Design review of a nanobody against a Microcystis IS630 family transposase

The target was an IS630 family transposase from an unclassified Microcystis, and the sequence used may represent a single domain. The site spanned helical surfaces, neighboring strands and a few loop residues.

Target sequence: GVGKTPDEWELEVKLPILEELKKQEKRGEIEIGYLDEMGWDSKPCIPYAWQPEKTTIKLPPIEGKRLNILGIMKRDNQLFYETQVGTVTSEIVINFLDKYCQNIQKKTVIIIDQASIHTSDVFMEKLEEWEKKNLKIFWLPTYSSHLNLIEILWRFLKYEWIEFSAYKDRKSLLAYVKKVLDNFGSEYVINFA

Starting nanobody, numbered sequentially rather than by an antibody scheme: QVQLQESGGGLVMTGGSLRLSCAVSGRTFSRQEVAWFRQAPGKEREFVSGMFLSFDVGYSADSVKDRFTISRDKTKNTVYLQMNSLKPEDTAVYYCAASSRYNDGIGIGENVYDYWGQGTQVTVSS

The two are predicted to dock like this:
């Protein structure tokens, strides 16, 4: 028969592991957190259908740097997040995970993609420290962003929950994003089956 | 650096079993990908079994997955290949290999692995 590609092998090995982790979570044995970063482009991201007919909404020029959000989301709609102005580096993600680690109470597995900032040497050097604190990293297979559940939160945030009035300036957008994320799990809810 | 030493090879009859060992020294064992490859005379080296060390999960080539099992003893920094129901076509030099980088991808190609043992001969007679 035809041999499997490296990507097919990665999926074949990692998918059963992910399913077992989900079963362990349902049994209360571990917690699973989904980590990702998102950001806004410097250009307007407002869908044409939302723009007022008589105006063109212009976002002020971003002051040379993107605004990014780092998040760790659980299926029960708990969210730990921080905002970051400018480039998200491995060190920034490391510090984010260090803060998360300080308050975990049971074995925790963090689901993350294989972006270069998540697989750098400095990132890898932290793994032993996190494991001693009951936090393990599970890297999703390449090209498997659909398996990272926090992507669903990003889609709702970007396309469902942010109102068009928030895009009038950067300050309003950031305030609205924080409003939504601070109320995730109460006013803003995703039902993960 | 990482050093690998295979042991446990030998002569066995068809249908028999062998357990190969790969002692890994050097860097932290739990962070490296370890795999077994084999090379029969006149053939290219081929993947046999590998271990996704982050979650202690082994995987094997389709041709041997029902007969060979990879495992490890974390306290001894040793990876094992249990080979059951051996066939003459399993005759080969078996190599243990490890990657020098923390690469949580699954590697079945030789070029993924930077460190290699010297190999141990397995011969399966009729």
């Amino acid at each position: 028969g035809v041999g499997k590609t490296p990507d097919e092998w990665e999926l074949e090995v990692k998918l059963p592991i992910l399913e077992e982790l989900k079963k362990q979570e349902k049994r209360g044995e571990i917690e699973i957190g989904y980590l990702d970063e998102m950001g806004w482009d410097s250009k307007p991201c407002i869908p044409y259908a939302w723009q007022p007919e008589k105006t063109t909404i212009k976002l002020p020029p971003i002051e040379g740097k993107r605004l990014n959000i780092l998040g760790i989301m659980k299926r029960d709609n708990q969210l730990f997040y921080e905002t970051q102005v400018g480039t998200v580096t491995s060190e920034i993600v490391i510090n984010f995970l260090d803060k998360y680690c300080q308050n975990i109470q049971k074995k925790t597995v963090i689901i993350i993609d294989q972006a270069s900032i998540h697989t750098s040497d400095v990132f890898m050097e932290k793994l032993e420290e996190w494991e001693k604190k009951n936090l393990k990293i599970f890297w999703l297979p390449t090209y498997s962003s659909h398996l990272n559940l926090i992507e669903i939160l990003w889609r709702f945030l970007k396309y469902e929950w942010i109102e068009f009035s928030a895009y009038k300036d950067r300050k309003s957008l950031l305030a609205y994003v924080k409003k939504v994320l601070d109320n995730f799990g109460s006013e803003y809810v995703i039902n993960f089956a | 650096q990482v050093q690998l030493q295979e042991s446990g090879g030998g002569l066995v009859m068809t249908g028999g079993s062998l357990r190969l060992s790969c002692a890994v020294s050097g860097r932290t064992f739990s962070r490296q990908e370890v795999a077994w490859f084999r090379q029969a005379p006149g053939k290219e080296r081929e993947f046999v079994s590998g271990m996704f060390l982050s979650f202690d999960v082994g995987y094997s080539a389709d041709s041997v997955k029902d007969r060979f099992t990879i495992s490890r003893d974390k306290t001894k920094n040793t990876v094992y290949l249990q080979m059951n129901s051996l066939k003459p076509e399993d005759t080969a030099v078996y190599y243990c290999a490890a990657s020098s980088r923390y690469n949580d991808g699954i590697g079945i190609g030789e070029n993924v692995y930077d460190y290699w043992g010297q190999g141990t001969q397995v011969t399966v007679s009729s």

In the starting complex, the binder's CDR2 placed F55 among target I17, L21, V109 and the K136 to F138 strand. Binder F52, V57, Y59, I106 and I108 lined the target helix between W9 and I17, while binder R31 and Y102 reached a second helical stretch, from M124 to E131. All structures, gains, losses and ties described here were computed, not measured.

The F55L+Y59W mutant looked like a large step backward in predicted binding. In the starting design, binder F55 had occupied the hydrophobic patch between helix and strand, and Y59 had rested against target W9 and V13. With one side chain made smaller and the other larger, the nanobody could no longer be placed reliably. Either substitution might have spoiled the fit, and neither was kept.

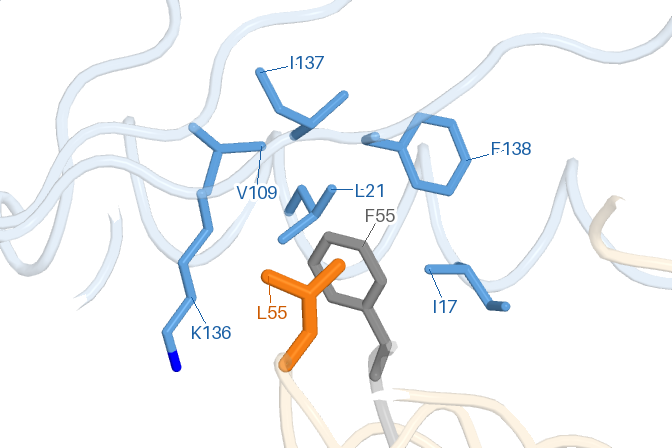
F55L is shown with target I17, L21, V109 and K136 to F138, with the old side chain gray, the new one orange and target residues blue. The close-ups each come from a single predicted structure, whose polar contacts are dashed; only those that persist from model to model count as bonds in the text.

In silico, S54T+Y59D sharply lowered the expected affinity relative to the starting design. The backbone of binder S54 had formed a hydrogen bond with target K136, but the mutant gave no dependable pose in which to check it. Replacing the Y59 ring with a carboxylate beside target W9 and V13 was a plausible cause, although the threonine could also have contributed.

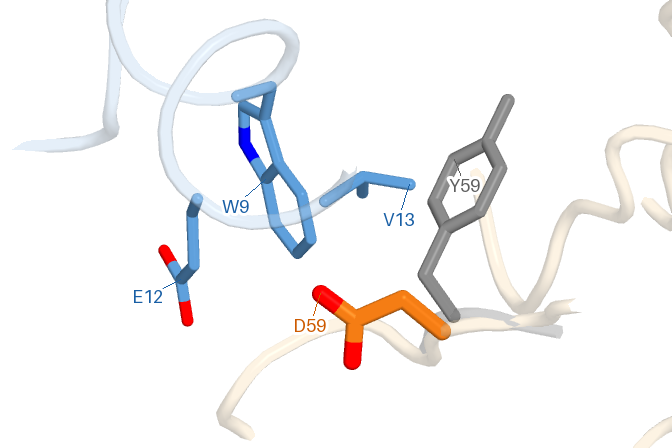
Y59D is shown beside target W9, E12 and V13.

Predicted binding after I106V remained comparable to that of the starting design. The shorter CDR3 side chain still met target E10 and V13 and also touched W9. Elsewhere, binder Y102 picked up target Q114 and T119, while binder R31 lost its packing against E128. The position seemed to tolerate a slightly smaller branched hydrocarbon, but without a gain the isoleucine stayed.

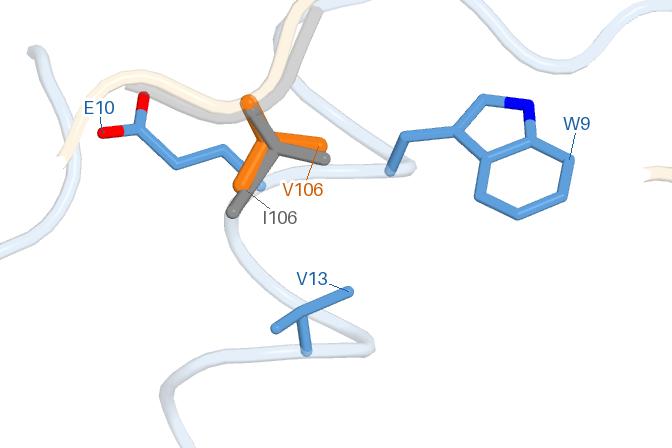
I106V is shown against target W9, E10 and V13.

Calculations indicated that F55V disfavored complex formation compared with the starting design. No trustworthy pose emerged, so the valine's contacts were unknown. As a single substitution, it showed that position 55 mattered in its own right, probably because a short, branched side chain could not span target I17, L21, V109 and the adjoining strand as the phenyl ring had.

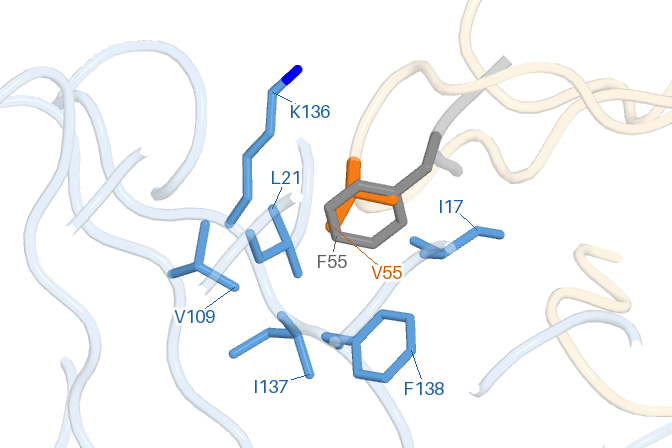
F55V is shown among target I17, L21, V109, K136, I137 and F138.

The F52Y mutant was predicted to leave the nanobody better able to bind. Binder F52 had touched only target I17, whereas the tyrosine also reached V13 and K14, and binder F47 and I106 both gained contact with target W9. The hydroxyl may have suited the partly polar surroundings of the lysine while the ring preserved hydrophobic packing. This mutant became the best design so far.

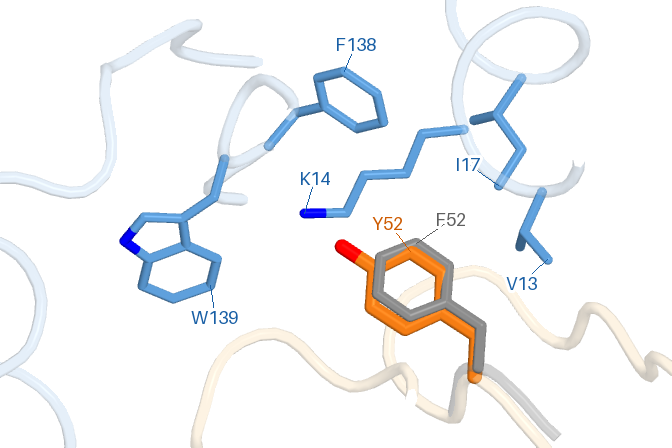
F52Y is shown with target V13, K14, I17, F138 and W139.

Built on F52Y, the F55R+Y59R mutant looked like a severe setback in the models. The two binder rings had covered the target patches around I17 and F138 and around W9 and V13, and with arginines in their place no credible complex was found. Burying charge against these largely nonpolar surfaces was probably costly, though the share of each substitution was unresolved.

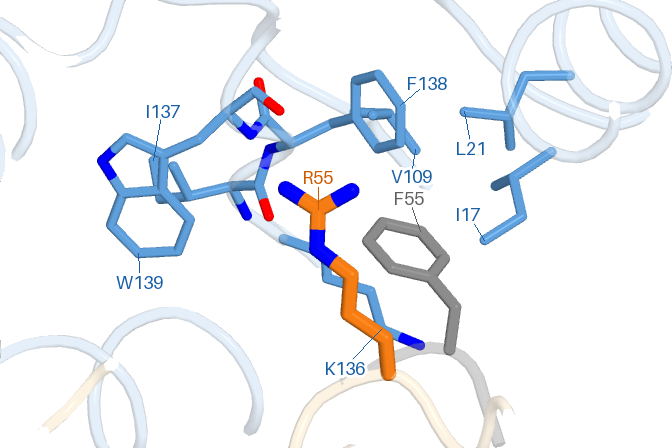
F55R is shown with target I17, L21, V109 and K136 to W139.

D104N+I108V raised the computed affinity over F52Y alone. Binder D104 had formed a salt bridge with target K14 but also lay near the like charge of E10. The neutral asparagine kept a hydrogen bond to target Q114 and engaged K14 through its own backbone, while binder V108 sat against target W9 as the isoleucine had. Relief of repulsion was a reasonable explanation, but neither substitution was tested alone. Both were carried forward with F52Y in the best design so far.

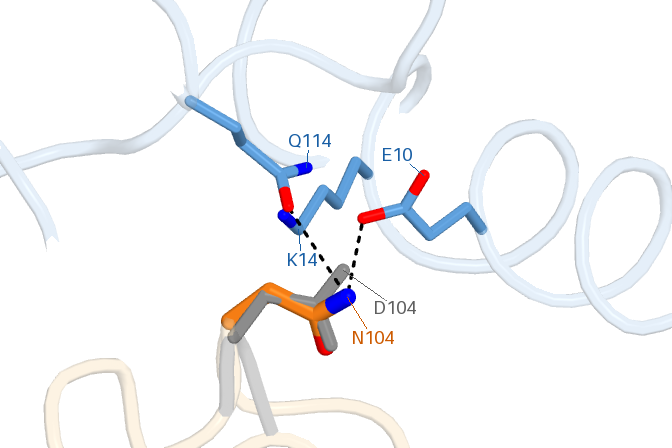
D104N is shown with target E10, K14 and Q114.

Modelled binding deteriorated when R31F+Y102E was added to that design. Binder R31 had leaned on target L127, and the phenylalanine found no lasting partner. Binder E102 retained the tyrosine's contact with target W139 and made a salt bridge to K14, but the pose shifted and binder N104 lost its backbone hydrogen bond to that lysine. The new charge pair apparently did not make up for the accompanying losses.

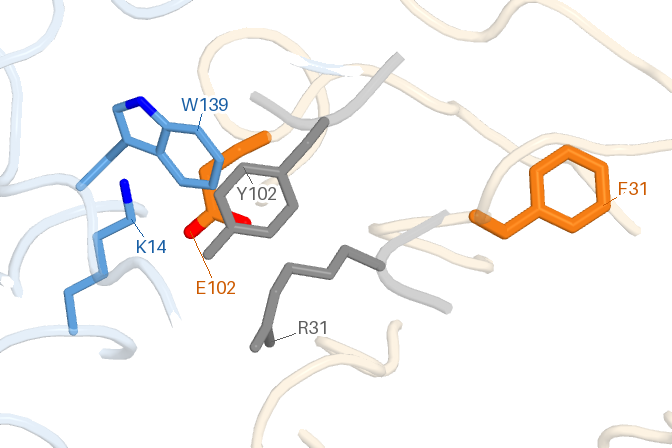
Y102E, from R31F+Y102E, is shown with target K14 and W139.

According to the calculations, R31S+Y52H made complex formation less favorable than in the best design so far. The serine gave up the arginine's contact with target L127, and the histidine only grazed I17 where the tyrosine had packed against both K14 and I17. Binder Y102 gained contacts with target Q114 and T119, evidently without compensating. Either smaller side chain could have been responsible, and both were dropped.

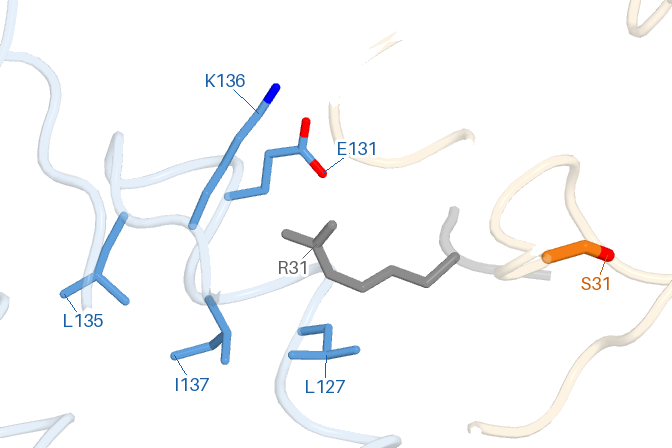
R31S is shown near target L127, E131 and L135 to I137.

The V57T mutant was expected to bind about as well as the best design so far. Valine and threonine have nearly the same shape, and both lay against target I17. The added hydroxyl seemed to bring neither benefit nor penalty at this CDR2 position, and the mutant was not adopted.

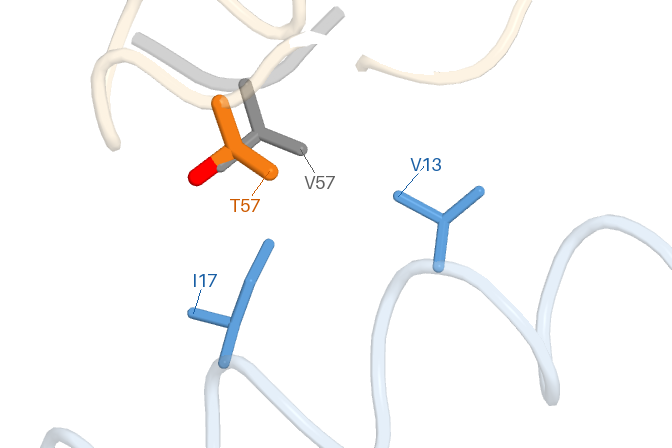
V57T is shown beside target V13 and I17.

The R101K mutant looked like a wash in predicted binding. Binder R101 had made a salt bridge with target D121, whereas the lysine, despite carrying the same charge, held no consistent contact. This suggested that the bridge contributed little, as is common for charge pairs that compete with water. The arginine was retained.

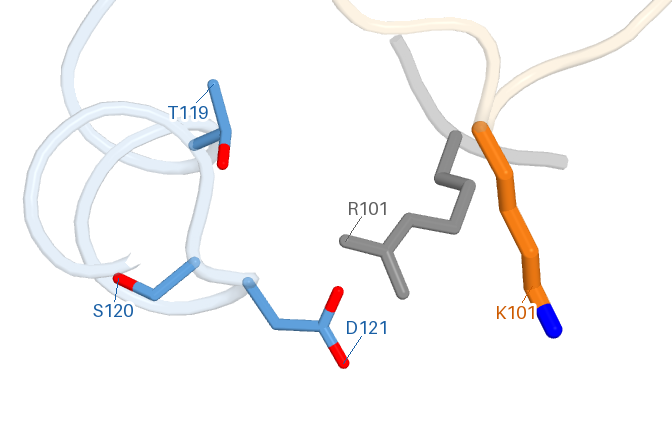
R101K is shown near target T119, S120 and D121.

In silico, V57T+G105R raised the expected affinity over the best design so far. Binder T57 stayed against target I17. Position 105 had made no stable contact as glycine, but the arginine formed salt bridges with target D7 and E10 and packed along E10. Nearby, binder N104 gained target T119 and M124, and the backbone of binder I106 gained a hydrogen bond to E10. Because V57T alone had been neutral in the same background, the gain most likely came from placing a positive charge at this acidic end of the helix. Both substitutions joined F52Y, D104N and I108V in the best design so far.

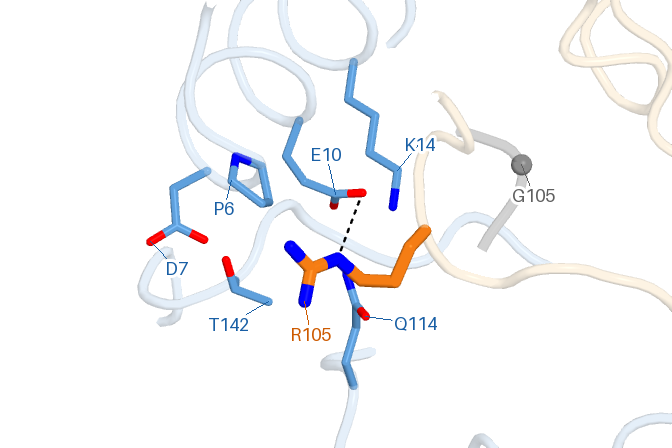
G105R is shown with target P6, D7, E10, K14, Q114 and T142.

Predicted binding deteriorated greatly after Y59R+I106K was introduced into that design. Binder Y59 and I106 had both covered target W9 and V13, with I106 also lying along E10 and K14. The mutant had no reliable placement on the target. Two more positive charges probably suited this nonpolar part of the helix poorly, even with acidic residues nearby, but their effects could not be separated.

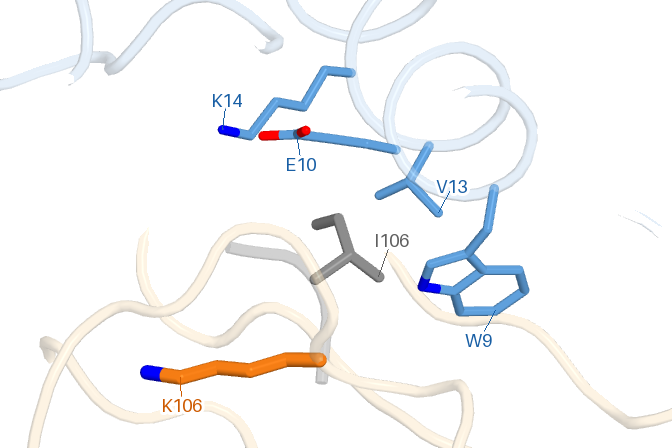
I106K is shown with target W9, E10, V13 and K14.

Calculations indicated that Y52N+S54K strongly disfavored the complex relative to the best design so far. Binder Y52 had packed against target K14 and I17, and the S54 backbone had bonded to K136. The mutant's pose was too uncertain to read. Loss of the ring was one possible cause, and a long, positive side chain close to a target lysine was another.

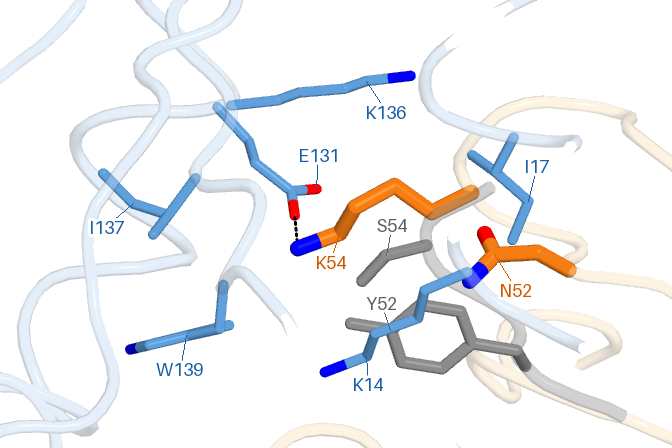
Y52N+S54K is shown with target K14, I17, E131, K136, I137 and W139.

The F55A mutant was predicted to be far less able to bind than the best design so far. Alanine retained target I17 but lost L21, V109, K136, I137 and F138. Binder S54 gained a hydrogen bond to the target I137 backbone, while binder I106 lost its W9 contact and its backbone bond to E10. Together with F55V, this supported the inference that the patch needed a large hydrophobic group to cover it.

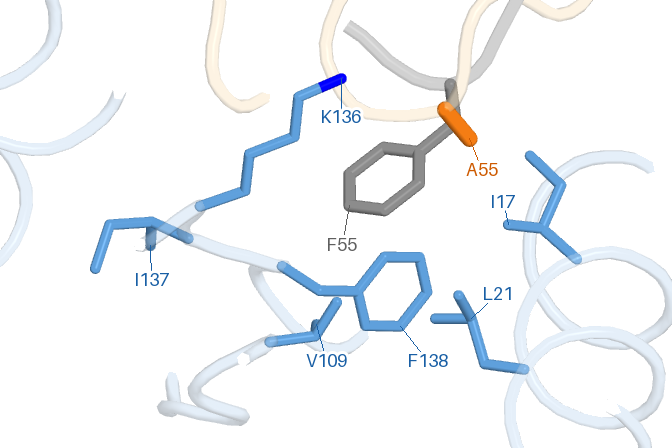
F55A is shown among target I17, L21, V109 and K136 to F138.

In the models, F55L+N104S looked like a major step backward from the best design so far. Leucine kept target L21, K136 and F138 but missed I17, V109 and I137. Serine preserved the hydrogen bonds to target K14 and Q114 but no longer reached T119 or M124. Other contacts rearranged: binder Y52 traded target I17 for F138, Y59 left W9, and S30 gained a hydrogen bond to E128. Poorer coverage at position 55 fitted the earlier results, although the serine may have shared the blame.

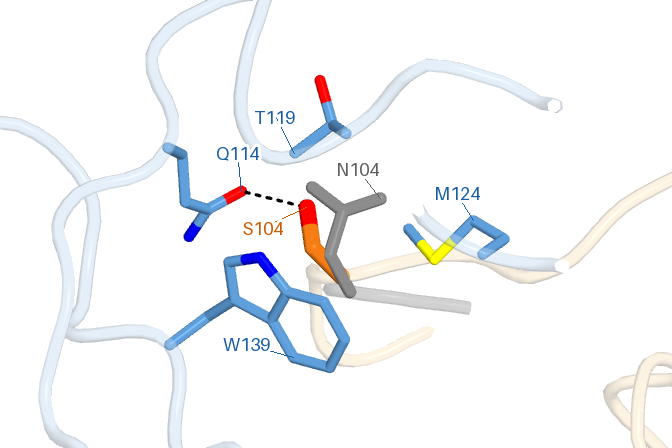
N104S is shown with target Q114, T119, M124 and W139.

I106R steeply lowered the computed affinity compared with the best design so far. The arginine lay against target P6, D7 and E10 and formed a salt bridge with D7, abandoning the isoleucine's contacts with W9, V13 and K14. Binder N104 also lost its hydrogen bonds to target K14 and Q114. An added charge pair appeared to be a poor exchange for the hydrophobic packing that may have held CDR3 in place.

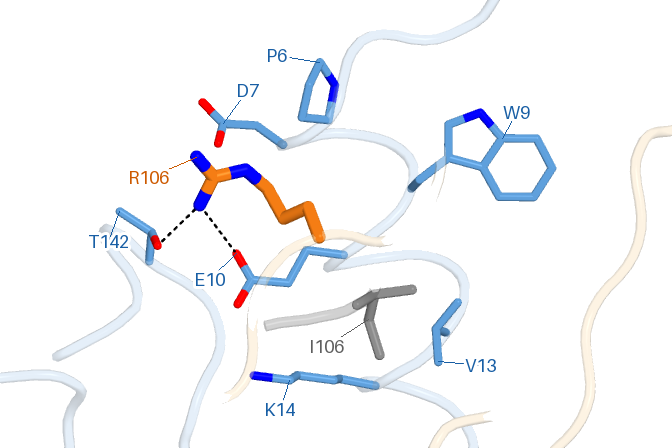
I106R is shown with target P6, D7, W9, E10, V13 and K14.

The best design overall was F52Y+V57T+D104N+G105R+I108V. It was predicted to bind far better than the starting nanobody, and its interface was modelled with confidence.

Final sequence: QVQLQESGGGLVMTGGSLRLSCAVSGRTFSRQEVAWFRQAPGKEREFVSGMYLSFDTGYSADSVKDRFTISRDKTKNTVYLQMNSLKPEDTAVYYCAASSRYNNRIGVGENVYDYWGQGTQVTVSS

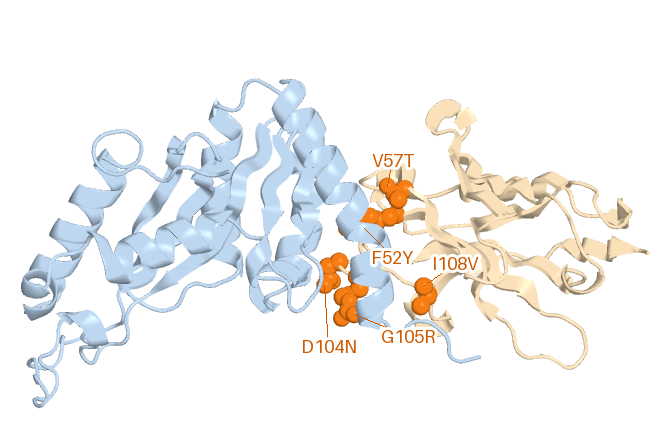
The whole final complex is shown with the target pale blue, the binder pale orange and the side chains that differ from the start as orange spheres.

Taken together, the predictions favored a binder that covered the target's hydrophobic surfaces with CDR2 and CDR3. The clearest preferences were phenylalanine at binder position 55, spanning target I17, L21, V109 and the K136 to F138 strand, and isoleucine or valine at 106, against target W9 and V13. Tyrosine was preferred to phenylalanine at 52, beside target K14 and I17. Binder Y59 also appeared worth keeping, though it was only ever replaced alongside another residue.

Around that core, the predictions favored arginine at binder position 105, facing target D7 and E10, and a neutral asparagine at 104, tested together with valine at 108. Position 57 accepted valine or threonine, and 101 accepted arginine or lysine. The models argued against shrinking F55 or putting a charge at 106 and, less directly, against charges at 55 or 59 and smaller polar residues at 52. New salt bridges accompanied a predicted gain only when the existing packing and hydrogen bonds were preserved.